The target surface covered by the binder consisted of a sheet of strands, a neighboring helix and several loops, offering a mixture of hydrophobic and charged side chains. It belonged to a DUF1795 domain-containing protein from Acidobacteriaceae, and the binder was a 69-residue miniprotein. Nothing was measured experimentally: all structures and binding effects were computational predictions.

Target sequence: MALWWHVRHGNYASFNGHSFRLPLLWRSTNPDRGEIFRLSHAVQLNIDHAVGGIRNEQQAEAFQRQILATYGRGVEEGRFSPETIRAHGLSFLCVRENSAQPWALYLCVVPGTDWQIGLTGGQAGLDDARRILASAR

Starting binder: MKYELKLLFKNHRWMKFDVTKSIYDASYEMLANGQPEKVLKTAIKDLIEENEIDRSAVLTIFLKAYKEN

The predicted pose of the binder on its target:
Amino acid sequence: MALWWHVRHGNYASFNGHSFRLPLLWRSTNPDRGEIFRLSHAVQLNIDHAVGGIRNEQQAEAFQRQILATYGRGVEEGRFSPETIRAHGLSFLCVRENSAQPWALYLCVVPGTDWQIGLTGGQAGLDDARRILASAR
Amino acid sequence: MKYELKLLFKNHRWMKFDVTKSIYDASYEMLANGQPEKVLKTAIKDLIEENEIDRSAVLTIFLKAYKEN
Repeated sequence: MALWWHVRHGNYASFNGHSFRLPLLWRSTNPDRGEIFRLSHAVQLNIDHAVGGIRNEQQAEAFQRQILATYGRGVEEGRFSPETIRAHGLSFLCVRENSAQPWALYLCVVPGTDWQIGLTGGQAGLDDARRILASAR
Repeated sequence: MKYELKLLFKNHRWMKFDVTKSIYDASYEMLANGQPEKVLKTAIKDLIEENEIDRSAVLTIFLKAYKEN
């Protein structure tokens, strides 16, 4: 009974009044830290306060464009691309690196918040990270 | 209260520093004024020099404040 309950309802992490559904092997130890990790910290989704500028949609879009411009040839060659995930009034404006490297970039900002989100462990955690962000409510 | 400053480099590597509230507050003000280069040249100048960091390699700066468990 308890095992089926956990499988059916999943784990959740909280950050700044929002809730995220975690895949089976993921957990969060402290809501104030914004750290969501898979078994070890080798694959980790971080939510940080990106103080100093990203408070609205215009600034979030400008940040996204700035990061993409840094990788100009990579964007033209399809190695870096923009990505938007929408969930319950939140929009995660992301830059994603299409690379097998364990340090592949995944970086997001969220209009209306001061959040900046990064993924450690790159490709190995990317699908799960997207799923976690898409579950935000 | 704990204060962290993280540097993200253009090669996708990170460096994380535990910083004082004074450094955190100064960095916060400079970032809020759109002055990330000033953070590197003043608020964390010693960290940049001590770790031989190339300022031009820095992509963005993050600040985090949290209570330890």

The starting design, which could not be placed reliably on the target, served as the first lead. Each candidate was made from the current lead and compared with it.

## Candidate 1

Y28T edited a binder loop and L59I the third strand; neither original residue had a defined partner. The pair was computed to be unfavorable. Placement remained uncertain, leaving no structural explanation.

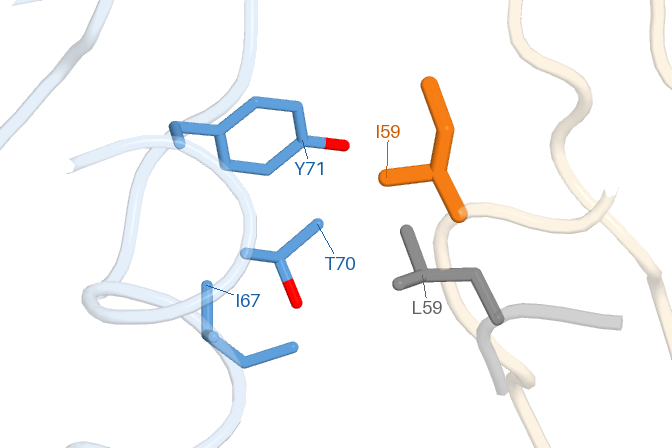
L59I near target Ile67, Thr70 and Tyr71, with the old side chain gray, the new one orange and target residues blue. These views use one predicted model apiece and draw its polar contacts as dashes; some don't hold up in repeat predictions, and the text doesn't count them.

## Candidate 2

L59I returned alongside the loop edits L31M and E68K, again at positions without known contacts. The predicted effect was neutral, and the lead stayed. Binder Ile59 did settle against target Ile67 and Tyr71, while Met31 grazed target Gly52 and Lys68 found no lasting partner.

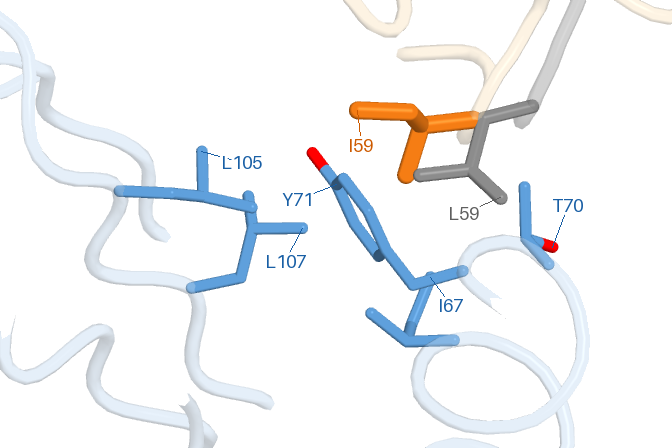
L59I with target Ile67, Thr70, Tyr71, Leu105 and Leu107.

## Candidate 3

L8R and F9H replaced hydrophobic first-strand residues whose partners were unknown. This candidate came out behind in the prediction. It had no reliable placement, although polar substitutions might have weakened the binder's fold.

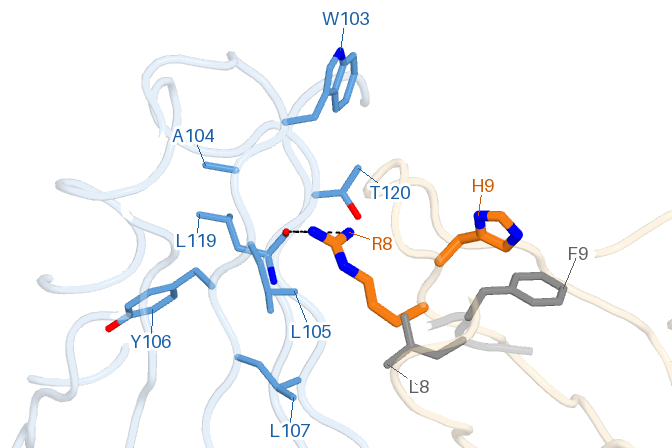
L8R and F9H near target Trp103, Leu105, Leu107 and Thr120.

## Candidate 4

H12N altered the second strand and P36K the second helix, where no contacts were yet established. Together they were predicted to boost binding and became the current lead. Binder Asn12 hydrogen-bonded to the backbone of target Trp103 and Ala104 and rested against Trp103 and Leu105. Lys36 made no persistent contact, so the asparagine was the likelier anchor, though it was not tested alone.

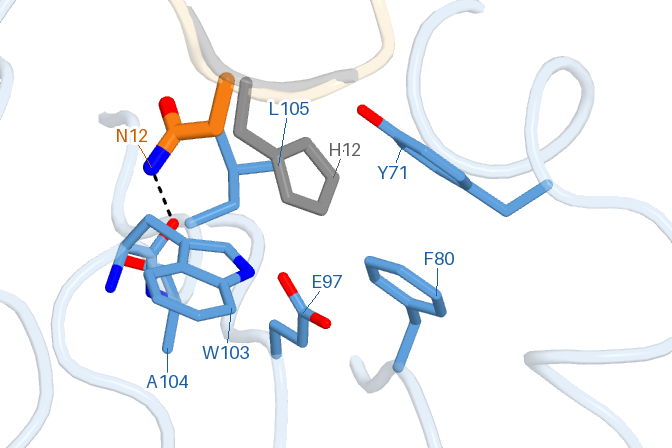
H12N with target Trp103, Ala104 and Leu105.

## Candidate 5

A65M and K67L changed the end of the binder's third strand and the following loop. Ala65 had brushed target Asp32 and His49, and Lys67 target Asn30 and Asp32. The edits were predicted to be severely damaging. The binder lost its defined position, perhaps because greasy side chains suited this polar rim poorly.

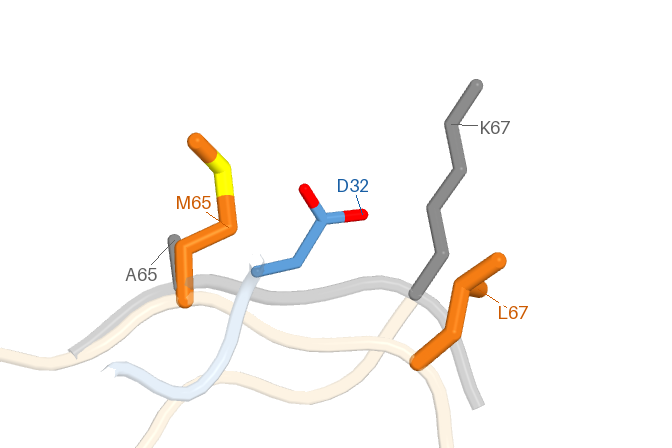
K67L and A65M beside target Asp32.

## Candidate 6

Y24I replaced a first-helix tyrosine that skimmed target His49, and T60S a third-strand threonine hydrogen-bonded to target Gln116. The candidate came out far behind in the prediction, without a dependable binding mode. Serine kept a hydroxyl, so the cause may have been the loss of threonine's strand-favoring branch or of the tyrosine ring.

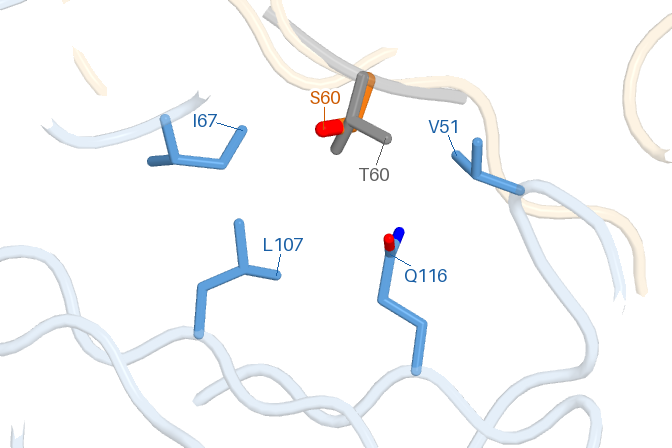
T60S with target Val51, Ile67, Leu107 and Gln116.

## Candidate 7

N12K replaced the asparagine bonded to the backbone of target Trp103 and Ala104, while V19I changed a loop residue outside the interface. The combination was predicted to be advantageous and was carried forward. Binder Lys12 lay along target Tyr71, Trp103 and Leu105 and formed a salt bridge with Glu97; Ile19 stayed unengaged. Lysine probably fitted because its hydrocarbon stem could cover hydrophobic groups while its tip reached the acid.

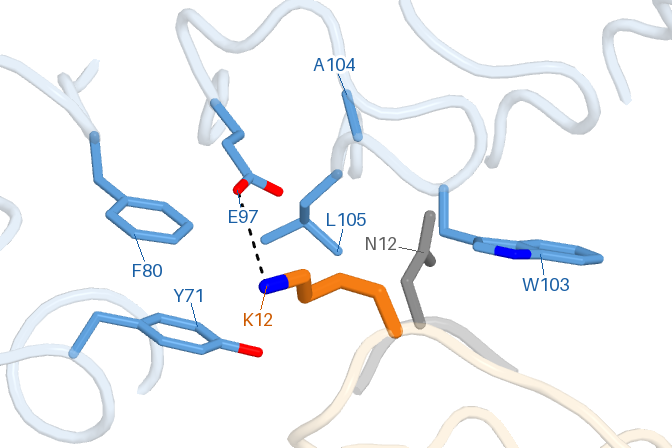
N12K with target Tyr71, Glu97, Trp103 and Leu105.

## Candidate 8

L31M changed a loop leucine lightly touching target Ala50, Gly52 and Gly53, and Y66Q removed a third-strand ring lying against target Asp32 and Arg33. The result was computed to be strongly unfavorable. Met31 reached target Val51, but Gln66 retained only Arg33, and binder Leu63 left target Ala50. Losing the broad aromatic face was a plausible cause.

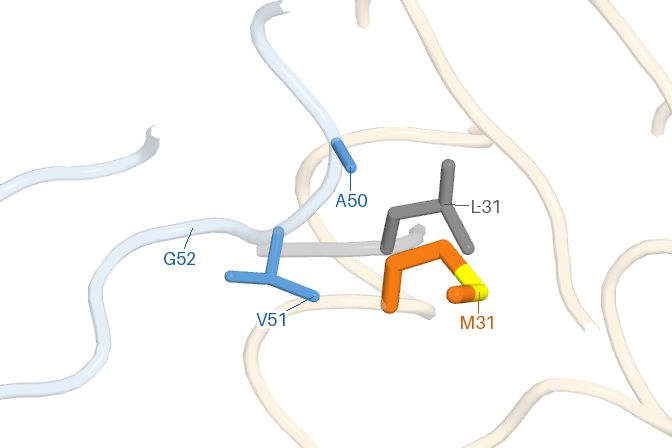
L31M with target Ala50, Val51 and Gly52.

## Candidate 9

A26L and I48L edited the binder's helices and E52D a loop; none of these positions consistently met the target. Predicted binding received a large boost, making this the current lead. The new residues also stayed off the interface, suggesting an indirect effect through the fold. Binder Lys6 gained a hydrogen bond to target Asn46, and Trp14 met target Gly118 and Leu119, although binder Leu63 lost its backbone bond with target His49 and Lys64 released target Arg33.

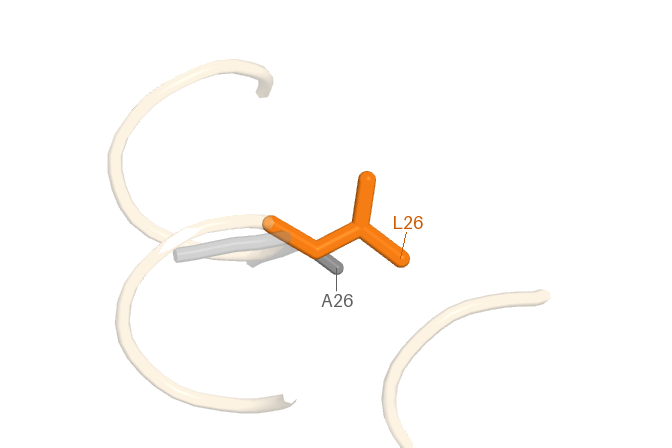
A26L, with no target residue close enough to draw.

## Candidate 10

L8I, L59V and F62L were all hydrophobic swaps. Binder Leu8 had grazed target Leu105, Leu107 and Thr120; Leu59 had nestled among target Ile67, Thr70, Tyr71 and Leu105; and Phe62 had covered target Asp48, Leu107 and Gln116 through Gly118. The set was predicted to diminish binding sharply. No clear placement survived, possibly because the smaller residues at 59 and 62 underfilled their sites.

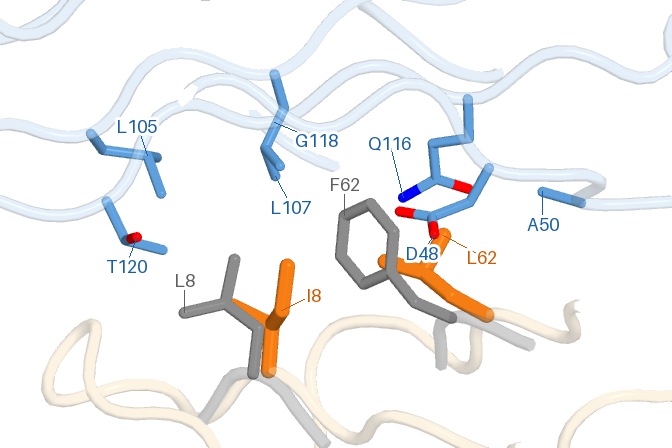
F62L and L8I with target Asp48, Leu105, Leu107, Gln116 and Thr120.

## Candidate 11

L8A trimmed the leucine skirting target Leu105, and L59K put a charge where leucine had met target Ile67 and Tyr71. The prediction put this candidate far behind. Its position became uncertain, consistent with the cost of burying a charge, though the shortened residue 8 could have contributed.

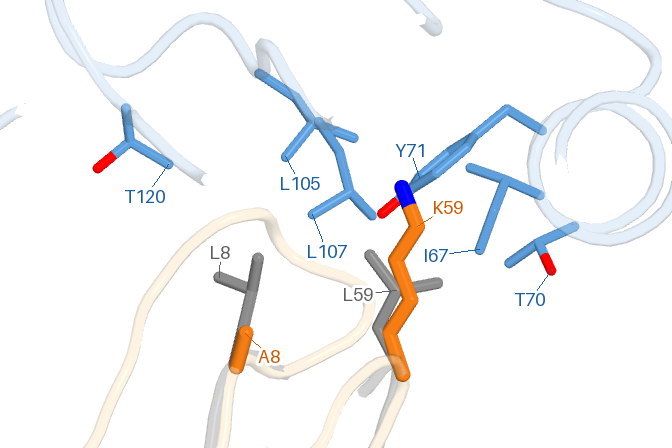
L59K and L8A with target Ile67, Tyr71, Leu105 and Leu107.

## Candidate 12

A32D, alone, replaced a loop alanine whose backbone hydrogen-bonded to that of target Gly53. It was computed to be favorable and took the lead. Asp32 of the binder held no stable contact, but the whole binder shifted. Its Lys6 traded target Asn46 for a salt bridge with Asp48, its Glu37 and Leu40 met target Gly52 and Val51 respectively, and its Trp14 left target Gly118 and Leu119. The benefit apparently came from repositioning.

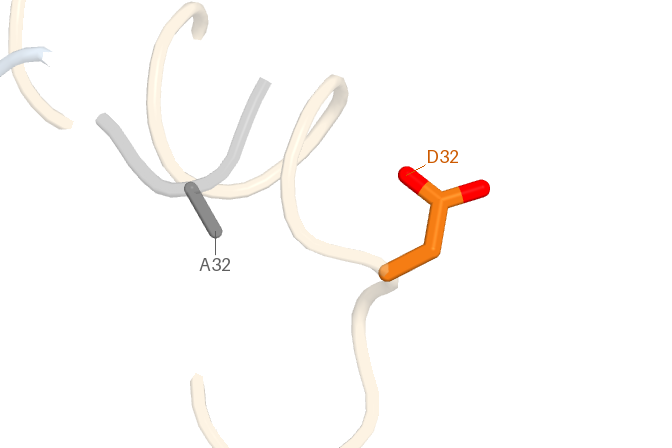
A32D, with no target residue near enough to show.

## Candidate 13

Y28K changed a loop residue with no regular partner, and E37S shortened the second-helix glutamate resting on target Gly52. They were predicted to be highly damaging. Neither new residue engaged the target, binder Leu40 and Ile44 left target Val51, and binder Glu4 approached the like-charged target Glu35. The helix seemed to have lost its seat.

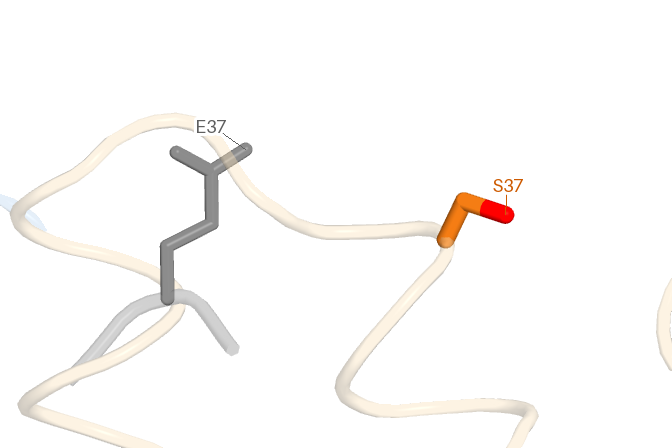
E37S, with no target residue within drawing range.

## Candidate 14

F62N, L63D and K64N rewrote the third strand's center. Phe62 had covered the target sheet, Leu63 had lain against target His49 and paired with its backbone, and Lys64 had formed salt bridges with target Glu35 and Asp48. Predicted binding was greatly diminished. The complex lost definition, probably because hydrophobic cover and complementary charge disappeared together.

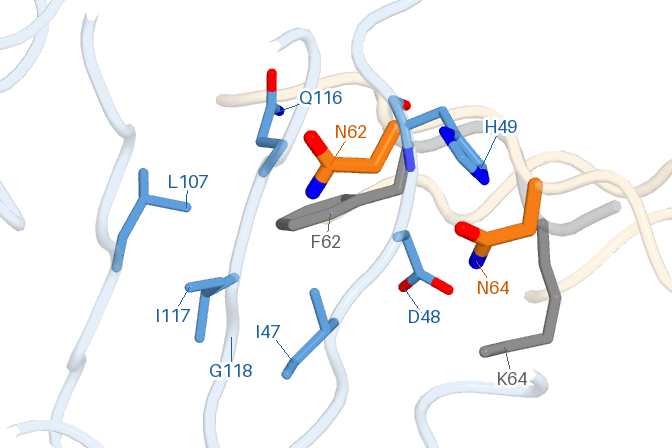
K64N and F62N with target Asp48, His49, Leu107 and Gln116.

## Candidate 15

F9V shrank a residue marginally touching target Tyr71, and L63A shrank the leucine against target His49. This pair was computed to be very unfavorable, and no trustworthy placement emerged. Alanine could still make backbone bonds, so lost side-chain bulk, at the interface or within the binder, was the likelier explanation.

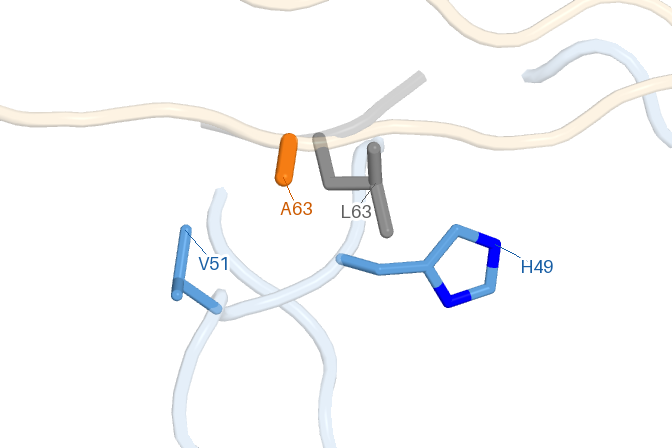
L63A with target His49 and Val51.

## Candidate 16

E37K reversed the charge beside target Gly52, and N69D altered the binder's last residue, which brushed target Asn30. Both together were predicted to be tolerated, with no real change, so the lead remained. Lys37 kept the Gly52 contact and hydrogen-bonded to its backbone, while Asp69 disengaged. Compared with serine, this suggested that length mattered more than charge at position 37.

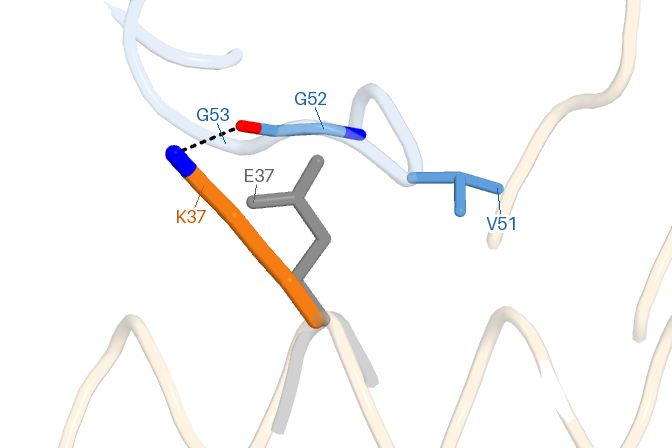
E37K with target Val51, Gly52 and Gly53.

## Candidate 17

L5V shortened a first-strand leucine grazing target Val51, and T60L replaced the threonine that touched target Phe63 and bonded to Gln116. The candidate fell far behind in the prediction. Val5 lost contact; Leu60 met target Phe63 and Leu107 without the hydrogen bond, and binder Phe62 lost Leu107. Together with the serine variant, this hinted that threonine's shape and hydroxyl both mattered.

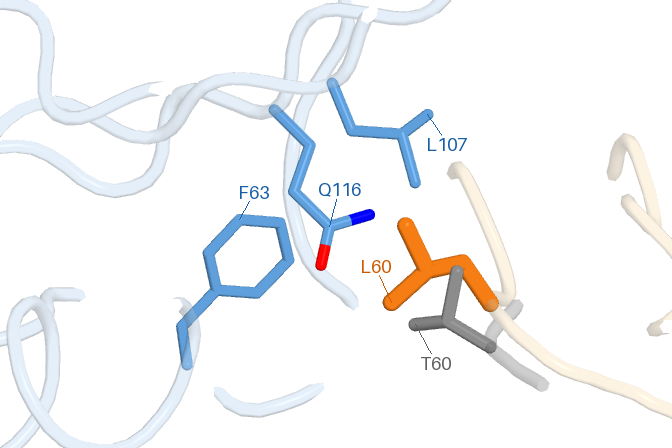
T60L with target Phe63, Leu107 and Gln116.

## Candidate 18

K6R replaced the first-strand lysine paired with target Asp48, and A43G a second-helix alanine away from the target. Heavy damage to binding was predicted. Arg6 instead engaged target Glu35 and Asn46, close to the positive Arg33. Gly43 made no contact, and binder Leu40 and Ile44 left target Val51. Either the redirected charge or a glycine-loosened helix could have been responsible.

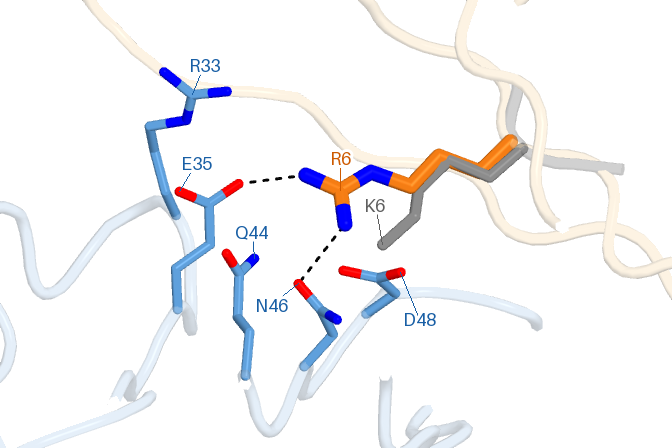
K6R with target Arg33, Glu35, Asn46 and Asp48.

## The final design

Candidate 12 was the overall best, far ahead of the start in the prediction and with a confidently modelled interface. It carried H12K, V19I, A26L, A32D, P36K, I48L and E52D.

Final binder: MKYELKLLFKNKRWMKFDITKSIYDLSYEMLDNGQKEKVLKTAIKDLLEENDIDRSAVLTIFLKAYKEN

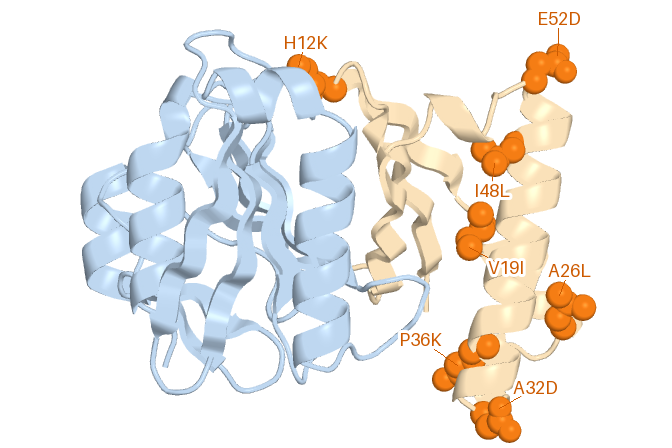
The final complex, with the target pale blue, the binder pale orange and side chains differing from the start as orange spheres.

The predictions favored an interface centered on the binder's third strand: leucine at 59 against target Ile67 and Tyr71, threonine at 60 for Gln116, an aromatic ring at 62 over the sheet, and leucine at 63 beside His49. Lysines at binder positions 6, 12 and 64 complemented target Asp48, Glu97 and Glu35, while binder Tyr66 covered target Arg33. Hydrophobic binder residues at 40, 44 and 61 met target Val51, and a long side chain at 37 reached target Gly52.

Most edits came in groups, so individual preferences remained inferences. The predictions argued against shrinking or charging the third strand's hydrophobic residues, making the 65 and 67 positions greasier, or loosening the second helix. They also favored some edits outside the interface, which appeared to change how the binder sat.